I'm walking through a nanobody (VHH, 114 residues) aimed at a thiol-disulfide oxidoreductase from a Halobacteriovoraceae bacterium, one change set at a time. The sequence used here may be a single domain of that protein. Both the structures and the effects on binding described below come from a structure prediction model; none were measured at the bench.

Target sequence: MKKGKILYDSYCKVCNLEIEHYKKIDENNFFEYVDIMGEGFEAKAYNLKTEQVHKYFHVINNENQILIGVDAFAYIWNQLDTFPILQRMYHNKIGNLILNLGYKFFVRFRKYLPRKKCDDNYCNI

Starting design: QVQLVESGGGLVQAEGSLRLSCLVSGDLFSIGHVGWYRQAPGKQREFVARIRFLGPNLYADSVRGRFTISKDNSKKTLYLQMGSLQPEDTAVYYCRLISFLDYWGQGTQVTVSS

Folding the sequences together gives this model.
Amino acid sequence: MKKGKILYDSYCKVCNLEIEHYKKIDENNFFEYVDIMGEGFEAKAYNLKTEQVHKYFHVINNENQILIGVDAFAYIWNQLDTFPILQRMYHNKIGNLILNLGYKFFVRFRKYLPRKKCDDNYCNI
Amino acid sequence: QVQLVESGGGLVQAEGSLRLSCLVSGDLFSIGHVGWYRQAPGKQREFVARIRFLGPNLYADSVRGRFTISKDNSKKTLYLQMGSLQPEDTAVYYCRLISFLDYWGQGTQVTVSS
Repeated sequence: MKKGKILYDSYCKVCNLEIEHYKKIDENNFFEYVDIMGEGFEAKAYNLKTEQVHKYFHVINNENQILIGVDAFAYIWNQLDTFPILQRMYHNKIGNLILNLGYKFFVRFRKYLPRKKCDDNYCNI
Repeated sequence: QVQLVESGGGLVQAEGSLRLSCLVSGDLFSIGHVGWYRQAPGKQREFVARIRFLGPNLYADSVRGRFTISKDNSKKTLYLQMGSLQPEDTAVYYCRLISFLDYWGQGTQVTVSS
């Protein structure tokens, strides 16, 4: 069984709430959950740059394709069958635009979200 | 406030059938992930079945083909129809609602005698 991979930031408290929700409903372990803040994480093992993996949300699907941003979220929502209104929005042309604009806004302003305090130089991103 | 109340448990002979019900109070029933879990004595709680929003309902391999999950949104009630019951199905069965928060019922005992 090929597992999808969710690359997530464990220091983002809001993001962790979402990831914990996915873990609870992923009863058949469809995804591997990869902490980009974890000791031993190397972005190049996934053919990604460190700056990119910290800036945007990434998912690697079960065909080893890299999905970014809203496309990554939509893949998760479809596989775990969660957030059906957001799934419908993703497949609607106007709704998809709204989701992508919302995601760009989130990326721009995420620095105001609660974060876990960092105790070493690795967290200078 | 969300409350989950299981009922329908009891003692049944092997190969018998039993229907569990879970009444969910509150407005989260239609938008939460609702399902059944079970815990046998001395074992960890395990997944049994879950209603899905868009796809087919999800079942653990150990119960696939024998158990059927369903719900009635108007009655805010989750059901588990259990058929071909075996002694290994003996456990406390829990109803669970997963939304932003995680809600559990208090459980109903199912005992399958040989």

Residues are numbered straight along each chain. In the starting pose, the nanobody sat on target helix residues such as H21, K24 and I25, and on loop residues E27, D81 and T82. From CDR1, H33 packed on I25 and T82 and hydrogen-bonded to T82. The framework residues Y37 and F47 both met E27, Y37 through a hydrogen bond and F47 by packing.

CDR2 did much of the work. R50 formed a salt bridge with E27 and a hydrogen bond to the backbone of I25, while R52 formed a salt bridge with D81. F53 and L54 each gave D81 a backbone hydrogen bond, and F53 also packed on D81 and P84. In CDR3, I98 packed on K24 and I25, S99 made a backbone hydrogen bond to H21, and D102 formed a salt bridge with K24.

## Mutant 1: L58T

This change sat at the end of CDR2, where the binder's L58 only grazed the target's E27 and N28. Threonine is shorter and more polar than leucine.

The binder bearing L58T was predicted to stick to the target worse than the running best, so L58 stayed. The model did not settle on a trustworthy pose, so there were no new contacts to read. A likely reason is the loss of greasy bulk beside E27.

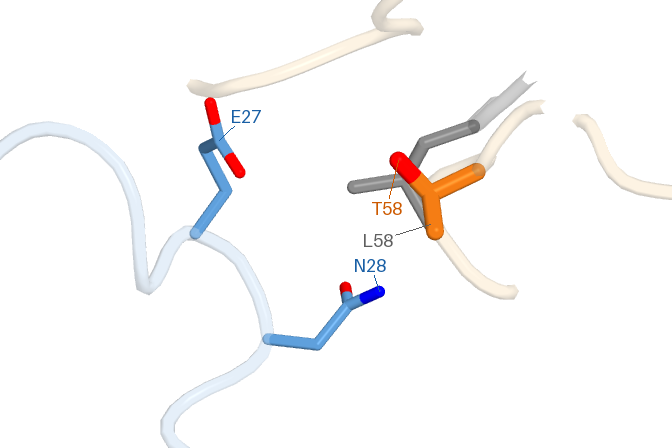
Close-up of L58T with target residues E27 and N28; the old side chain is gray, the new one orange and the target's residues blue. Throughout, dashed lines are the polar contacts of just the one model drawn; a bond that most other predictions lack is treated as absent in the text.

## Mutant 2: G55Q

Also in CDR2, G55 had no side chain to offer and made only slight contact with the target's D81. Glutamine brings a long, polar, uncharged side chain.

Binding-wise, the G55Q variant was predicted to be greatly improved, and it became the running best. Q55 hydrogen-bonded to the backbone of N78, made a backbone hydrogen bond to D81 and packed on D81. The new side chain probably helped by supplying a polar group that could reach N78, which glycine cannot do.

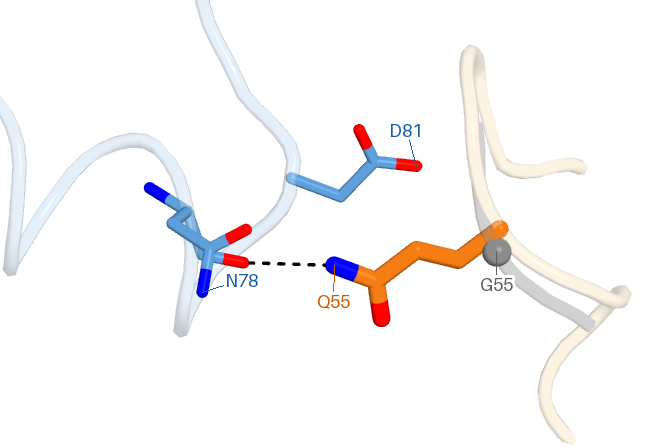
Close-up of G55Q with target residues N78 and D81.

## Mutant 3: R52F

R52 is in CDR2 too. In the running best it packed on D81, though the salt bridge of the starting design was no longer seen. This change put a large, uncharged aromatic ring there.

Taken alone, the R52F variant may well bind the target far less tightly than the running best, by the model's estimate, so R52 was kept. No reliable pose came out, leaving no contacts to compare. One plausible reason is that a bulky, greasy ring is a poor neighbor for the acidic D81.

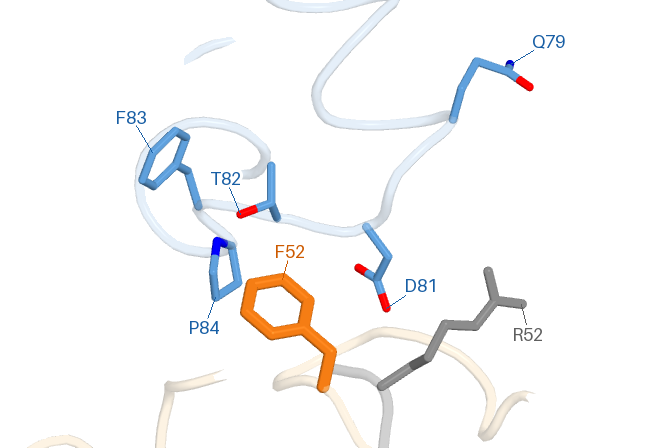
Close-up of R52F, laid onto the earlier design's pose, with target residues Q79, D81, T82, F83 and P84.

## Mutant 4: R52L and R96Y

Two changes went in together. R52 still packed on D81, and R96, in CDR3, lightly touched K24 and E27. Leucine removed the charge at 52, and tyrosine replaced it with an aromatic ring at 96.

Swapped into the running best, the R52L and R96Y pair was predicted to impair binding to the target severely, and neither change was carried forward. Again the model gave no dependable pose. Both changes removed a positive charge close to an acidic target residue, which may be the problem, but this mutant can't say which one mattered more.

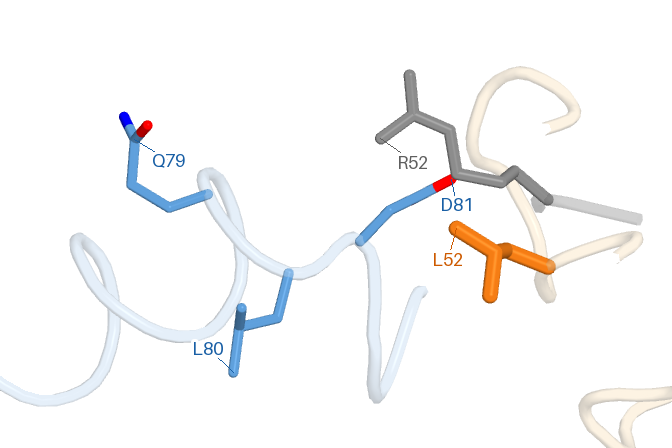
Close-up of R52L, laid onto the earlier design's pose, with target residues Q79, L80 and D81.

## Mutant 5: R52G

Here R52, still packing on D81, was cut back to glycine, which has no side chain at all.

With R52G in place, the previous running best was predicted to be outperformed as a binder of the target, by a plain margin. G52 was carried forward. It made only slight contact with D81, while S99 regained its backbone hydrogen bond to H21. Position 52 may simply do better with no side chain than with a large one, although the contacts listed don't prove it.

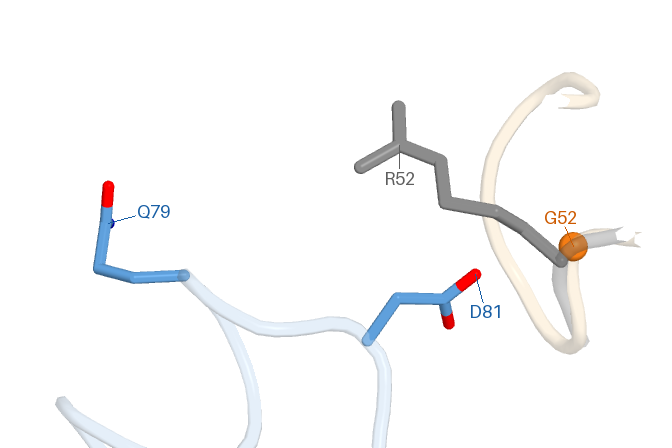
Close-up of R52G with target residues Q79 and D81.

## Mutant 6: R50N

R50 in CDR2 was well engaged: a salt bridge with E27, a hydrogen bond to the backbone of I25, and packing on I25. Asparagine is polar but shorter, and carries no charge.

The binder bearing R50N was predicted to stick to the target far worse than the running best, so R50 stayed. No confident arrangement was found for the mutant. The likely reason is that asparagine cannot form the salt bridge with E27.

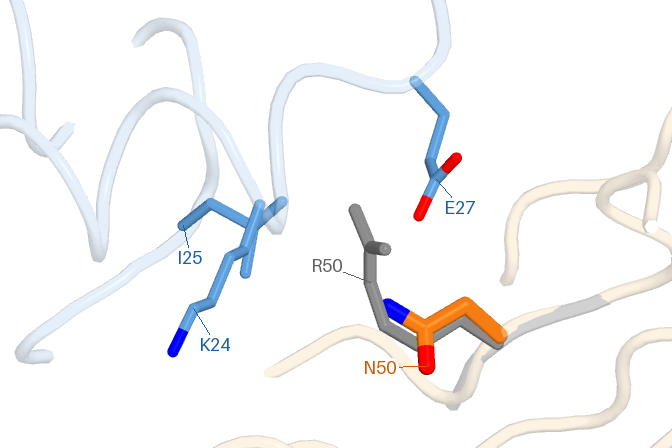
Close-up of R50N, laid onto the earlier design's pose, with target residues K24, I25 and E27.

## Mutant 7: I98H

In CDR3, I98 packed on K24 and I25. Histidine swaps that greasy side chain for a polar ring.

Binding-wise, the I98H variant was predicted to be impaired, and I98 was retained. Yet the contacts looked richer on paper. H98 kept the packing and added a hydrogen bond to H21. R96 gained a salt bridge with E27 and a hydrogen bond to the backbone of K24, and D102 formed a salt bridge with K24. The contacts therefore don't explain the result; a polar ring may just be less at home against I25.

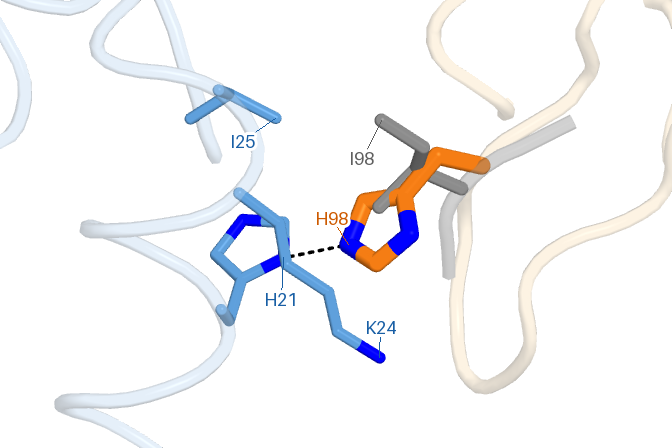
Close-up of I98H with target residues H21, K24 and I25.

## Mutant 8: S99F and L101G

This was another pair, both in CDR3. S99 made a backbone hydrogen bond to H21, while L101 had no lasting contact with the target. The changes added an aromatic ring at 99 and removed the side chain at 101.

Taken as a unit, the S99F and L101G variant may well bind the target more tightly than the running best, the model suggested, and both changes were carried forward. F99 brushed H21 and F83, and G101 came close to K24. The larger shift was next door: F100 now packed on L17 and made backbone hydrogen bonds to H21 and K24. The pair may have helped the loop present F100, but the credit can't be divided here.

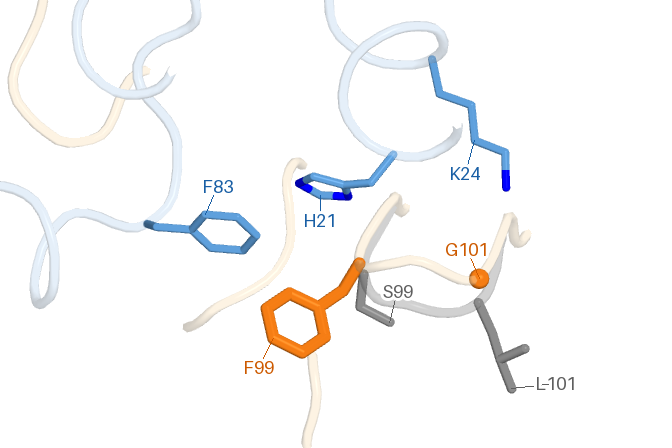
Close-up of S99F and L101G with target residues H21, K24 and F83.

## Mutant 9: F53K

F53 in CDR2 packed on D81 and P84 and made a backbone hydrogen bond to D81. Lysine replaced the ring with a long, positively charged chain.

Swapped into the running best, the F53K change was predicted not to alter binding to the target appreciably, so F53 stayed. K53 kept the backbone hydrogen bond and the packing on both residues. That bond doesn't depend on the side chain, and lysine's long carbon chain can probably stand in for the ring's packing.

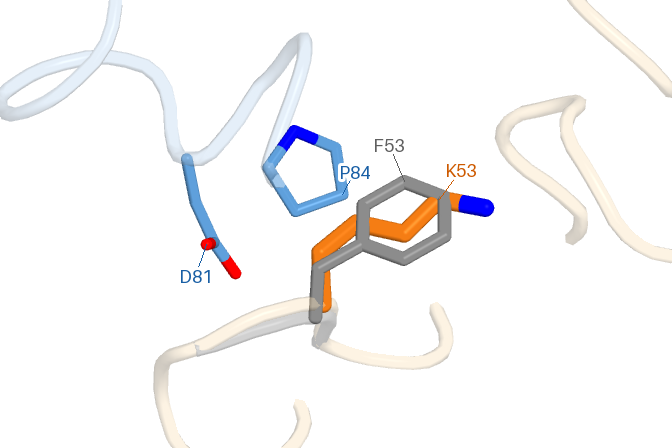
Close-up of F53K with target residues D81 and P84.

## Mutant 10: G52S

Back to position 52, where the glycine now in the running best lay close to D81 with little real contact. Serine adds just a small polar side chain.

With G52S, the running best was predicted to remain the better binder of the target, and by a wide margin. G52 stayed. S52 itself touched D81 no more than glycine had, but its neighbors suffered: F53 and L54 both lost their backbone hydrogen bonds to D81, and F53 stopped packing there. Even a small side chain may disturb this stretch of the loop.

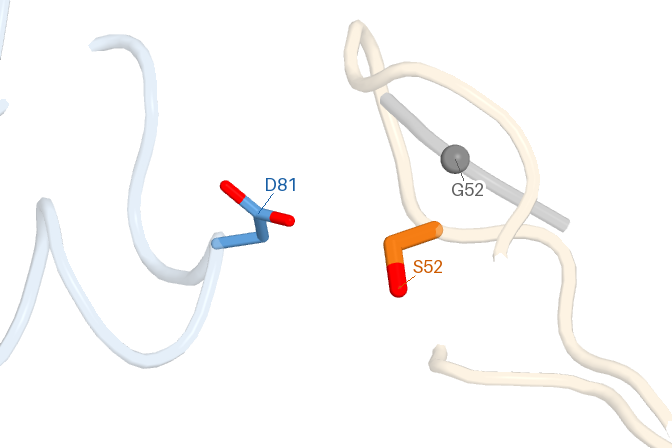
Close-up of G52S, with the old binder laid onto the new pose, and target residue D81.

## Mutant 11: L54R

L54 in CDR2 packed on P84 and Q87 and gave D81 a backbone hydrogen bond. Arginine is longer and positively charged.

The binder bearing L54R was predicted to stick to the target about as well as the running best, so L54 was kept. R54 held on to all of those contacts and added a hydrogen bond to Q87. That extra bond brought no predicted gain, perhaps because a greasy side chain already suited the spot.

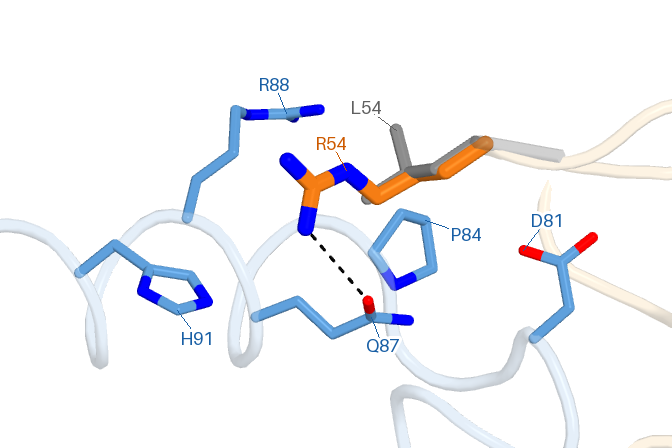
Close-up of L54R with target residues D81, P84, Q87, R88 and H91.

## Mutant 12: F53M

Position 53 came up again, with F53 still packing on D81 and P84 and making its backbone hydrogen bond to D81. Methionine is greasy but flexible, with no ring.

Binding-wise, the F53M variant was predicted to be essentially unchanged, and F53 stayed. M53 kept the backbone hydrogen bond and the packing on P84 but lost the packing on D81, while R50 now packed on E27. As with lysine, a long side chain seems to be enough here, aromatic or not.

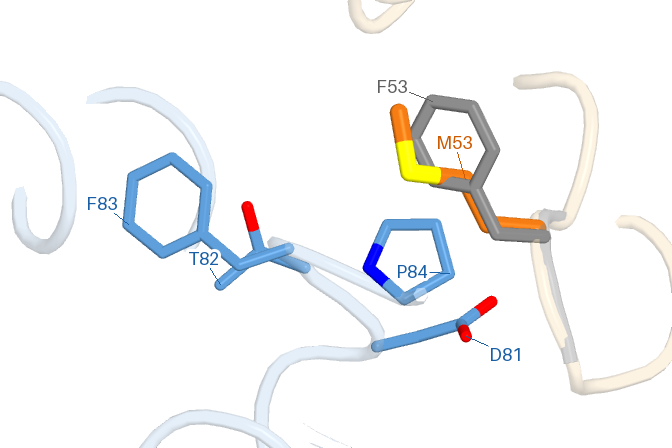
Close-up of F53M with target residues D81, T82, F83 and P84.

## Mutant 13: F99L and F100Y

Two neighboring CDR3 residues changed together. F99 lightly touched H21 and F83. F100 packed on L17, E18, H21 and F83, with backbone hydrogen bonds to H21 and K24.

Taken together, the F99L and F100Y variant may well bind the target about as tightly as the running best, according to the model, so both phenylalanines stayed. L99 kept the light touches. Y100 kept everything F100 had and added a hydrogen bond to E18. Both replacements remain largely nonpolar and bulky, which probably explains why the loop tolerated them.

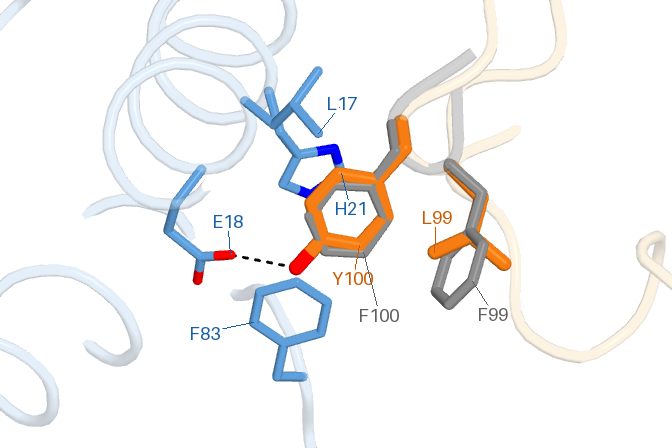
Close-up of F99L and F100Y with target residues L17, E18, H21 and F83.

## Mutant 14: H33S and R96Q

This pair joined CDR1 to CDR3. H33 packed on I25 and T82 and hydrogen-bonded to T82, while R96 sat lightly against K24 and E27. Serine is much smaller than histidine, and glutamine lacks arginine's charge.

Swapped into the running best, the H33S and R96Q pair was predicted to impair binding to the target severely, and neither was carried forward. The model offered no trustworthy pose. Lost packing at 33 and lost charge at 96 are both reasonable suspects, and this mutant doesn't separate them.

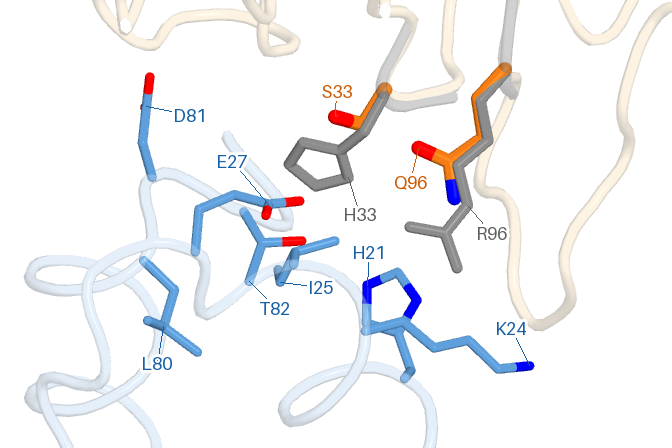
Close-up of H33S and R96Q, laid onto the earlier design's pose, with target residues H21, K24, I25, E27, L80, D81 and T82.

## Mutant 15: G52Y and L54N

Both changes were in CDR2. G52 lay beside D81 with minimal contact; L54 packed on P84 and Q87 and made its backbone hydrogen bond to D81. Tyrosine is large and aromatic, asparagine small and polar.

With G52Y and L54N both in, the running best was predicted to be the better binder of the target by far, so G52 and L54 stayed. No steady pose emerged. Bulk at 52 is a likely culprit, given how poorly other side chains fared there, but L54N may have contributed.

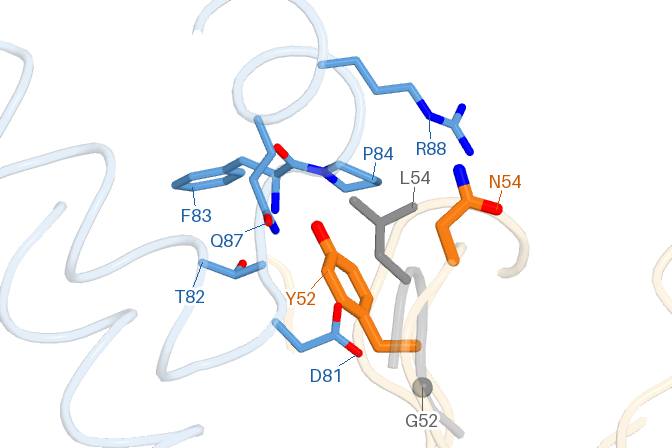
Close-up of G52Y and L54N, laid onto the earlier design's pose, with target residues D81, T82, F83, P84, Q87 and R88.

## Mutant 16: F99S

This change restored the original serine at 99 while leaving G101 in place. F99 had only light contact with H21 and F83.

The binder bearing F99S was predicted to stick to the target worse than the running best, so F99 was kept. S99 still brushed H21, and D102 gained a salt bridge with K24. However, F100 lost its packing on L17 and H21 and its backbone hydrogen bond to H21. A bulky, greasy residue at 99 seems to help F100 hold its place.

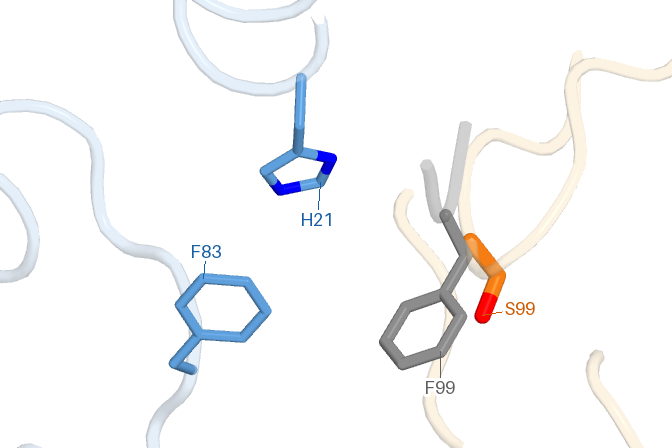
Close-up of F99S with target residues H21 and F83.

## Mutant 17: R96G

R96 in CDR3, still only lightly touching K24 and E27, was changed on its own to glycine.

Binding-wise, the R96G variant was predicted to be badly impaired, and R96 stayed. The model found no confident pose to inspect. The light contacts don't account for so large a drop, though losing a positive charge near E27 is a fair guess.

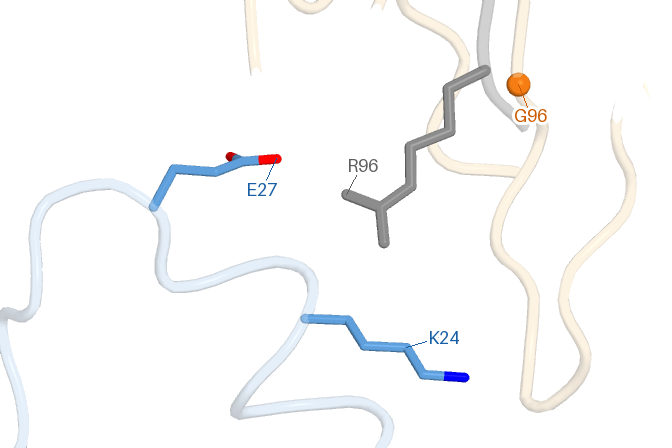
Close-up of R96G with target residues K24 and E27.

## Mutant 18: L58M

Finally, position 58 again. In the running best, L58 packed on E27. Methionine is about as greasy and similar in size.

Taken alone, the L58M variant may well bind the target about as tightly as the running best, on the model's estimate, so L58 stayed. M58 packed on E27 just as leucine had. Similar size and greasiness probably explain the tie.

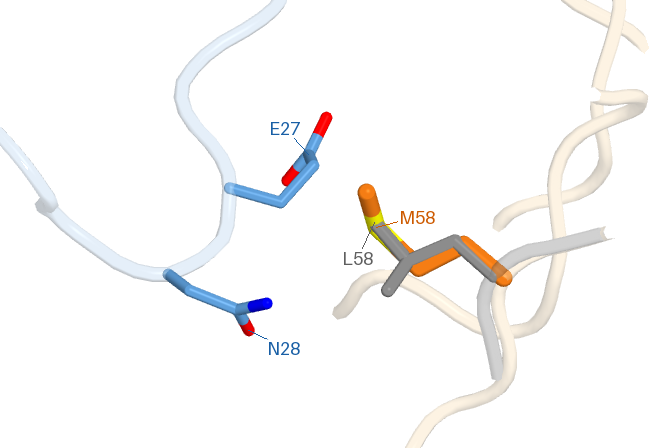
Close-up of L58M with target residues E27 and N28.

## The final design and what this target wants

The overall best was mutant 8, carrying G55Q, R52G, S99F and L101G. It was predicted to bind far better than the starting design, with a confident pose.

Final design: QVQLVESGGGLVQAEGSLRLSCLVSGDLFSIGHVGWYRQAPGKQREFVARIGFLQPNLYADSVRGRFTISKDNSKKTLYLQMGSLQPEDTAVYYCRLIFFGDYWGQGTQVTVSS

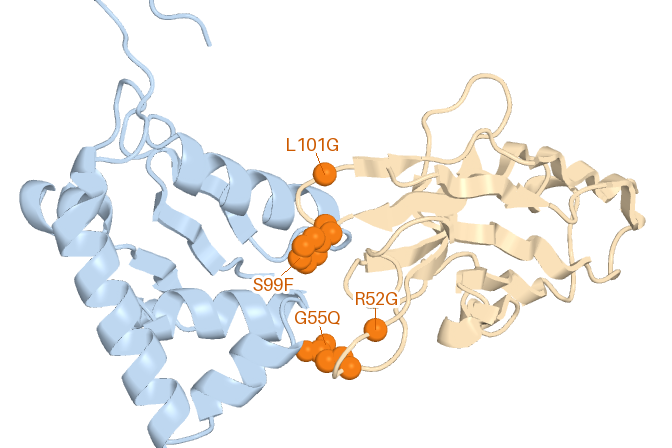
The whole final complex, target pale blue and binder pale orange, with the side chains that differ from the start as orange spheres.

The predictions favor treating E27 as an anchor. R50 meets it with a positive charge, and asparagine was a poor substitute. R96 sits nearby and also looks important: glycine alone was very costly there, and tyrosine and glutamine failed in pairs. Position 58 wants a greasy side chain of leucine's or methionine's size, not threonine.

Around D81, the backbone hydrogen bonds from 53, 54 and 55 matter more than any one side chain. Glycine is the clear preference at 52, where serine and phenylalanine each did badly. Glutamine at 55 reaches N78. Position 53 is forgiving, accepting phenylalanine, lysine or methionine, and 54 takes leucine or arginine; asparagine there was tested only beside a change at 52.

On the helix side, isoleucine at 98 suits K24 and I25 better than histidine. A large aromatic at 100 fills the area around L17, E18, H21 and F83, and a bulky, greasy neighbor at 99 supports it. Glycine at 101 came in with F99, so its own value is unknown. H33 makes good contacts with I25 and T82, but its only test was alongside a change at 96, so its importance is likely rather than shown.

The things to avoid, as far as these predictions go, are side chains at 52, loss of positive charge at 50 or 96, and small polar residues at 58 or 99.